Scientist: What is the starting design, and how does it sit on its target?

Colleague: It is a nanobody lying across loops, helices and strands of an ABC transporter from Alphaproteobacteria, possibly just one domain of it. All structures and outcomes here are computed predictions, plausible but not measured.

Scientist: Here is the target: MINSDIELIGLSKNYGANKIVRDIDLDIPQGEFVSILGPSGCGKTTTLNMIAGFTAPTSGQIRVRGHDQAGVPPERRKIGLVFQNYALFPHMTVGENVAFGLKMQRKGRAEIDNQVEKSLRSVHLDHLKDRYPKELSGGQQQRTALARAIAPKPSLLLLDEPLSNLDLKLREAMRIELKEVQQELGITFVYVTHDQEEAMAMSDRVVVMHEGIIAQVGSPRAESYQSASYPAAAK

And the starting nanobody: EVQLVESGGGLVQTGGSLRLSCTASGSISGFVVMGWYRQVPGTQYELVAGITIQGEKAYEDSVKGRFTISRDNAKNTLYLQMNSLKPEDTGMYYCAGLAYGAPEYSWGQGTQVTVSS

The two are predicted to dock like this:
Amino acid sequence: MINSDIELIGLSKNYGANKIVRDIDLDIPQGEFVSILGPSGCGKTTTLNMIAGFTAPTSGQIRVRGHDQAGVPPERRKIGLVFQNYALFPHMTVGENVAFGLKMQRKGRAEIDNQVEKSLRSVHLDHLKDRYPKELSGGQQQRTALARAIAPKPSLLLLDEPLSNLDLKLREAMRIELKEVQQELGITFVYVTHDQEEAMAMSDRVVVMHEGIIAQVGSPRAESYQSASYPAAAK
Amino acid sequence: EVQLVESGGGLVQTGGSLRLSCTASGSISGFVVMGWYRQVPGTQYELVAGITIQGEKAYEDSVKGRFTISRDNAKNTLYLQMNSLKPEDTGMYYCAGLAYGAPEYSWGQGTQVTVSS
């Protein structure tokens, strides 16, 4: 019944003498919205990259749904990804971008079209299917990236500062949208951010990283989160 | 600034093969998406083949089954293997990609591919 979706066990990453992630342990329950909060250089993006399989750990283990990820290439991890810069193909339409990963799954054209339509409806973008990324606002590009990431029905979603390029009003609107999408999908979201307000507003749990270690793990409503214990850049 | 440099273009007869290479001044492992684009004179650019950091690949319908995109992080190189070339494949081929955190795509200078009848 209870199960972890992601387990980090003694996880470390060094680049030469630089210890970027330093022997961290973390257990992320299935179906939660979990934020990894910290300043630039704290190890949050490196940790996300190790979960995705882009970077091998120096030591330690990553398990996803109980399965060790050592040697598993990124394409076999079944993880959806949303990047800060959205990573859209500029000469593909919205619909074509969303379909990109589905073509790898050996699905028929009708099934691909249906999944694309469903994914675009879930982010309220179905009316822009034939538009190109240049024709979209930043919020619409973010929604396209989200639709692309969820269309293959991943087991979990990793988001790397996906709202950082949006203005303040649009960030507020997109925070609500992201939480609603997570609740509808019921899958684990791991959200990397330096923005404490985003983490507190959206997350079931917040993981605070500082200088390569996990400094704190807790709920947004816990009193331990309402103090100045968060390692933010000189605020 | 990451620079992308293409090579491997040239003149080839119909039915022939070419392999295009694209190297980066930094590491290609830092690109979240990369692709090969082509422009036939008088037309818009089109994506010929794309690859994501996760290894997902997609191809323009007209090249599917004939062209293969691949990414070799150890050699810091993106490849396009082009087989069974046709005169309509003639054009300038560009390597392009979006580096992690970058605001815009980086583009190479292009390499000419010419397929004779």

Which residues meet?

Colleague: Numbering each chain sequentially, without an antibody scheme, the binder's CDR1 rests on target F83, A87 and F89. CDR2 stretches from target F54 and E75 to F100 and M104. CDR3 reaches target T45, N85, P90 and D160, while the framework covers target H91 and M92.

Scientist: Each trial alters the best binder so far, the incumbent. How about T52D with Y105W? Binder T52 touches target F89 and F100, and Y105 lies against target P90 and hydrogen-bonds to the L88 backbone.

Colleague: The pair is inferior by the score. D52 keeps only target F100, while W105 touches F89 and P90 without the hydrogen bond. Either a charge beside aromatic rings or the missing bond could be responsible.

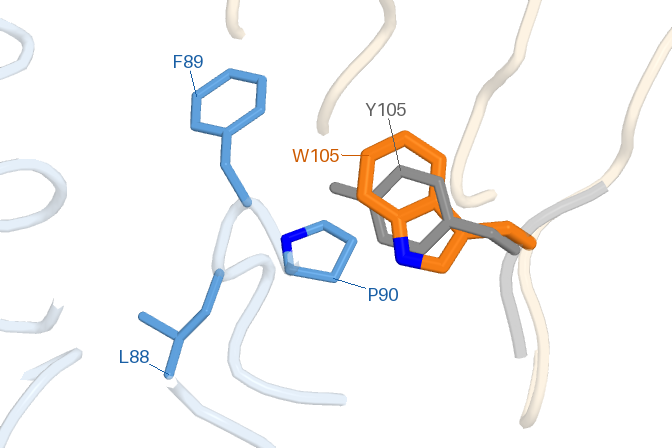
Y105W beside target L88, F89 and P90, with the old side chain gray, the new one orange and target residues blue. Each close-up shows one of several predicted models, with close polar atoms joined by dashes; the text goes by what most predictions agree on, which may be fewer bonds.

Scientist: And T52Y with Q54K? Binder T52 sits on target F89 and F100. Q54 touches target F54, P74 and L81 and bonds to the E75 and I79 backbones.

Colleague: They come out about level with the incumbent, which stays. Y52 trades target F89 for F83 and R148. K54 keeps the glutamine's contacts and adds a bond to the target's R77 backbone. More contacts need not mean a better design.

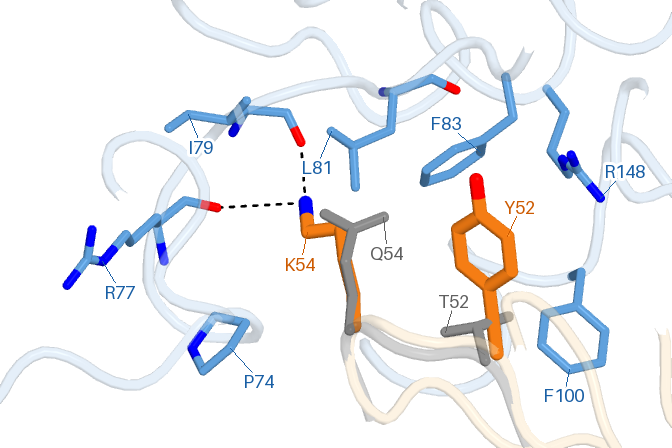
Q54K and T52Y among target P74, R77, I79, L81, F83, F100 and R148.

Scientist: Binder K57 leans on target M104. What does K57R do?

Colleague: It is essentially tied by the score and is not kept. Arginine preserves the charge but only grazes target F100 and M104, while binder E56 picks up M104.

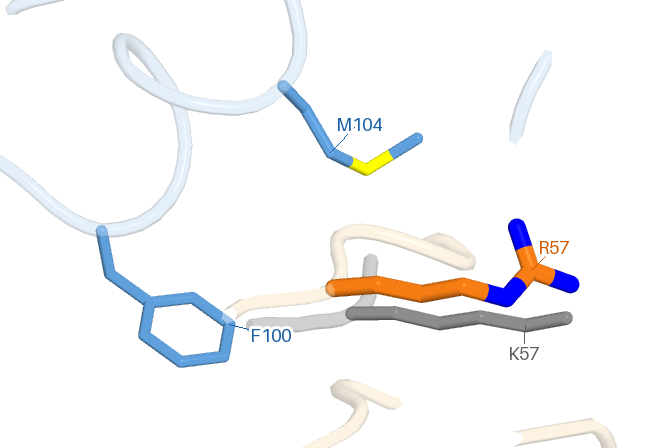
K57R near target F100 and M104.

Scientist: What about K57S, at that same M104 contact?

Colleague: Again there is no real difference, so lysine stays. Serine hardly reaches target F100 or M104, suggesting that neither length nor charge matters much here.

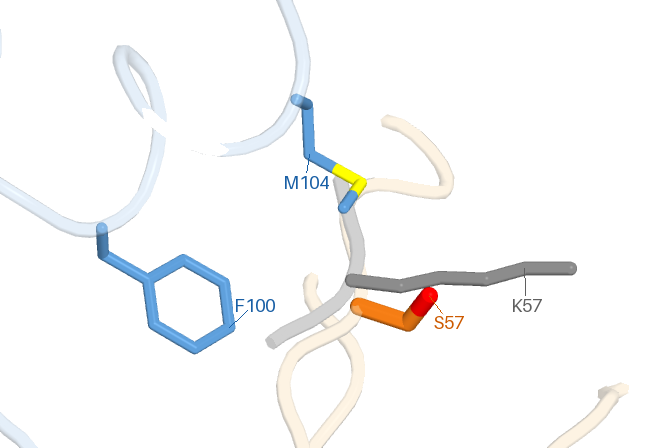
K57S near target F100 and M104.

Scientist: What happens with Y105R, where the tyrosine meets target P90 and the L88 backbone?

Colleague: That is a large predicted loss. The arginine cannot be placed reliably, so its contacts are unknown. A flexible, charged chain is probably a poor substitute for a ring lying against proline.

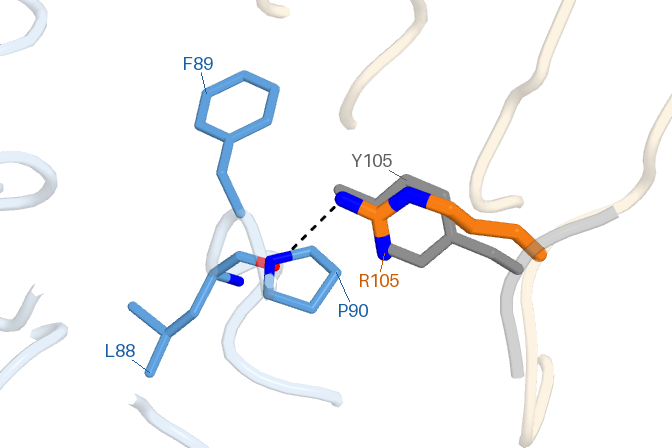
Y105R beside target L88, F89 and P90.

Scientist: Binder A58 rests against target F100. How does A58G fare?

Colleague: It is a predicted gain and becomes the incumbent. Glycine makes only faint contact with that ring. The contacts alone do not explain this, though removing the methyl may let CDR2 settle more comfortably.

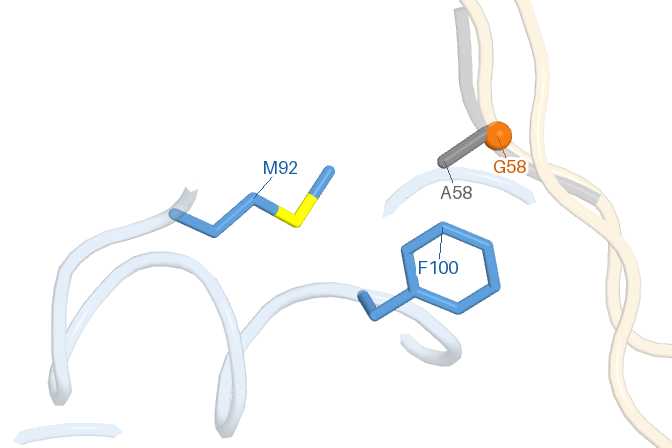
A58G near target M92 and F100.

Scientist: And V32Y with A102Q? Binder V32 touches target F83 and A87, and the backbone of binder A102 bonds to target N85.

Colleague: Together they are inferior by the score. Both positions keep those contacts, but binder A99 loses its bond to target N85, and binder Y100 comes away from target T45 and F83. Added bulk at either position may displace CDR3.

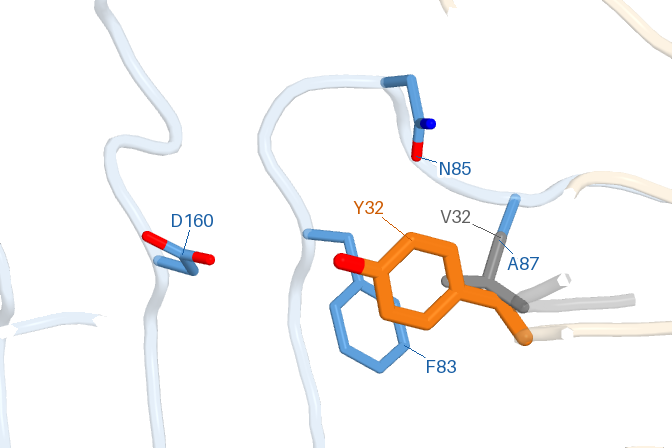
V32Y among target F83, N85, A87 and D160.

Scientist: In the incumbent, I53 lies against target F54 and F83. What about I53L?

Colleague: It is a predicted loss. Leucine retains target F54 but not F83. The two side chains are the same size, so the position of the branch probably matters.

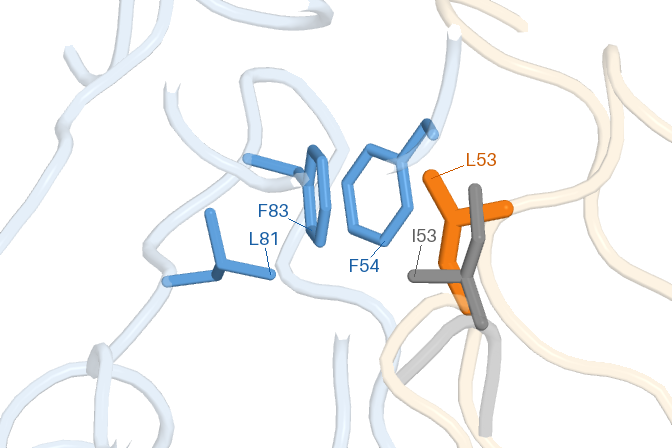
I53L beside target F54, L81 and F83.

Scientist: Binder G50, in CDR2, just brushes target F89 and F100. How does G50L compare?

Colleague: It is inferior by the score. Leucine presses against both rings, but binder V33 loses target A87, and binder L47 loses target F89 and M92. It seems to act as a wedge, lifting its neighbours away.

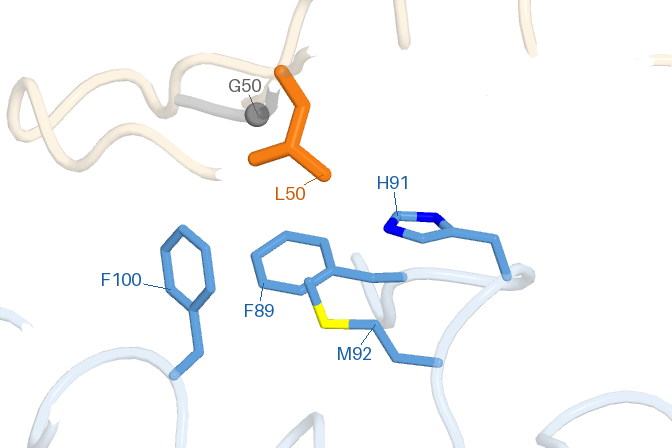
G50L among target F89, H91, M92 and F100.

Scientist: What of I53F with Y100V? Binder I53 contacts target F54 and F83. Binder Y100 touches target T45, F83 and D160, hydrogen-bonding to the aspartate.

Colleague: The predicted loss is large. F53 meets target F54, P74, L81 and the E75 backbone, largely supplanting binder Q54. V100 touches only target F54. The shifted CDR2 or the missing D160 bond could each contribute.

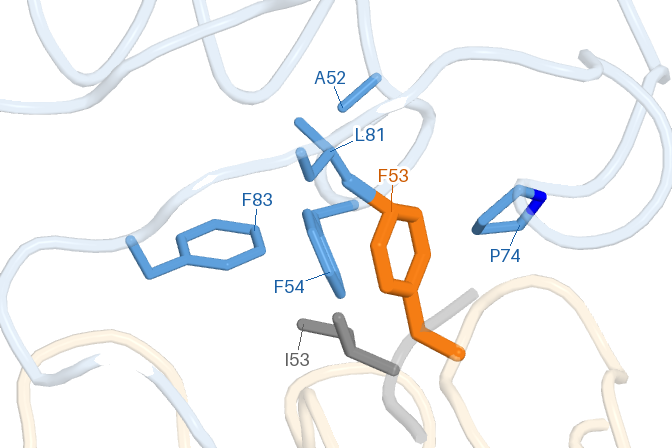
I53F among target A52, F54, P74, L81 and F83.

Scientist: And E56D with Y105H? Binder E56 rests on target F100 and G101, while Y105 has its contacts with target P90 and L88.

Colleague: This pair is inferior to the incumbent by the score. D56 scarcely reaches its partners, and H105 keeps target P90 without the L88 bond. Both may be too short, though their effects cannot be separated.

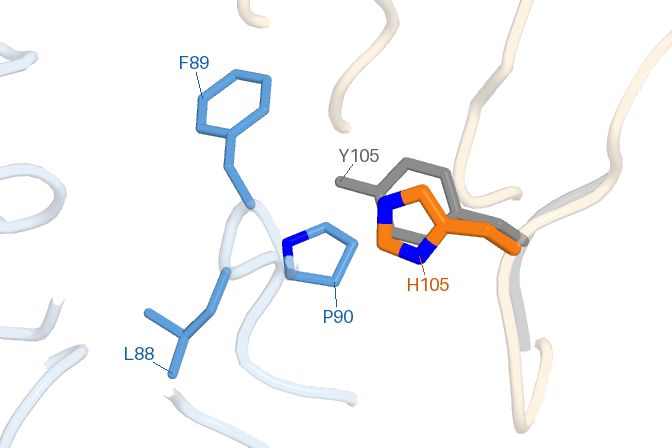
Y105H beside target L88, F89 and P90.

Scientist: Binder G55 only skims target E75 and M104. What does G55M do?

Colleague: The score is about unchanged, and glycine stays. Methionine lies against target E75, but binder Q54 loses target F54 and its E75 backbone bond, perhaps cancelling any benefit.

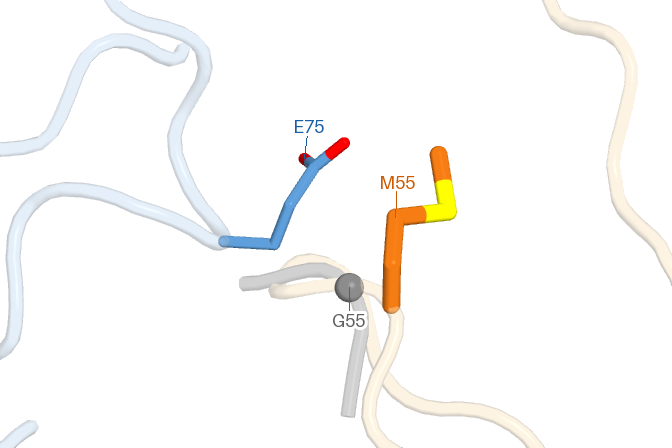
G55M next to target E75.

Scientist: How about Y100R, replacing the tyrosine that touches target T45 and F83 and bonds to D160?

Colleague: It is far superior by the score and becomes the incumbent. Arginine keeps target F83, hydrogen-bonds to N49 and forms a salt bridge with D160. Pairing opposite charges likely outweighs binder L98's lost contact with target A87.

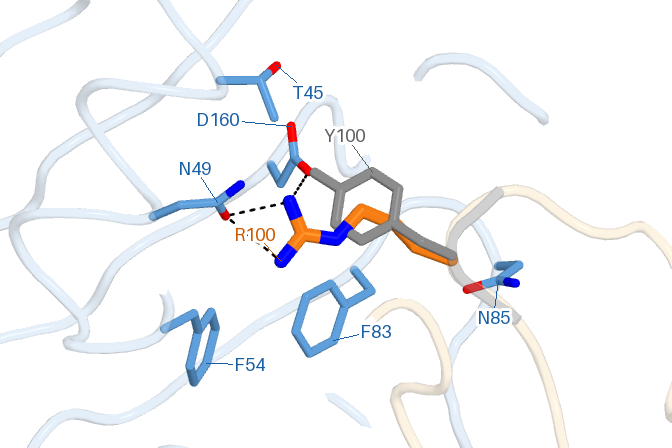
Y100R among target T45, N49, F54, F83, N85 and D160.

Scientist: And V32L with G101R? Binder V32 sits on target F83 and A87, and binder G101 lightly contacts target N85.

Colleague: They bring a predicted gain, and both are kept. L32 has the same partners as valine. R101 hydrogen-bonds to target T45 and Q84 and forms salt bridges with D160 and E161. Those bonds may help, as may a snugger leucine, but neither change is tried alone.

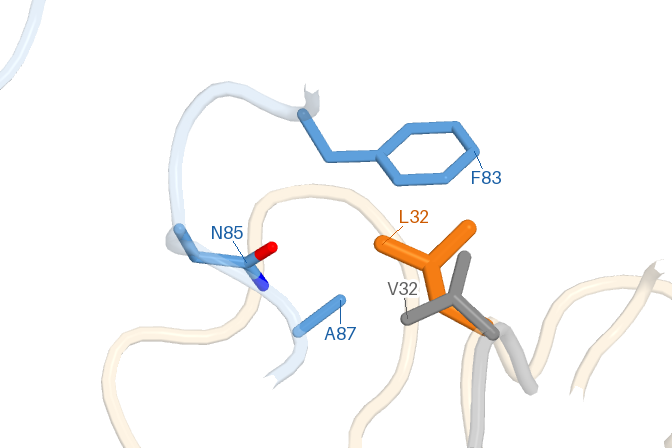
V32L beside target F83, N85 and A87.

Scientist: Which design is best overall?

Colleague: The one carrying V32L, A58G, Y100R and G101R. It is far superior to the start by the score, and its interface is confidently predicted.

Its sequence is: EVQLVESGGGLVQTGGSLRLSCTASGSISGFLVMGWYRQVPGTQYELVAGITIQGEKGYEDSVKGRFTISRDNAKNTLYLQMNSLKPEDTGMYYCAGLARRAPEYSWGQGTQVTVSS

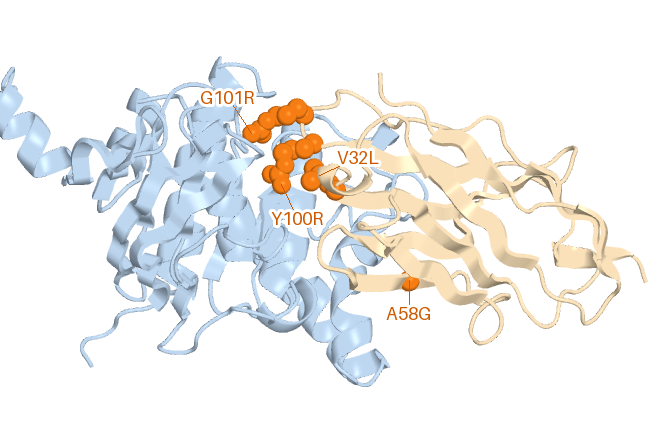
The final complex, with the target pale blue, the binder pale orange and side chains that differ from the start as orange spheres.

Scientist: So what does this target want from a binder?

Colleague: The predictions favor positive charge facing target D160 and E161: arginine at binder position 100, and probably at 101. Against target F54, F83 and A87, they favor medium-sized hydrophobic side chains, with isoleucine at binder 53 and leucine or valine at 32. Tyrosine suits binder 105, covering target P90 while bonding to L88. Near target F100, glycine is preferred at binder 50 and 58, whereas 57 is tolerant.

The best design also preserves binder Q54's bonds to the target backbone, CDR3's backbone bonds to target N85, and framework contacts with target H91 and M92. The predictions argue against arginine at binder 105, and against bulk that gains a contact by pushing its neighbours off the target.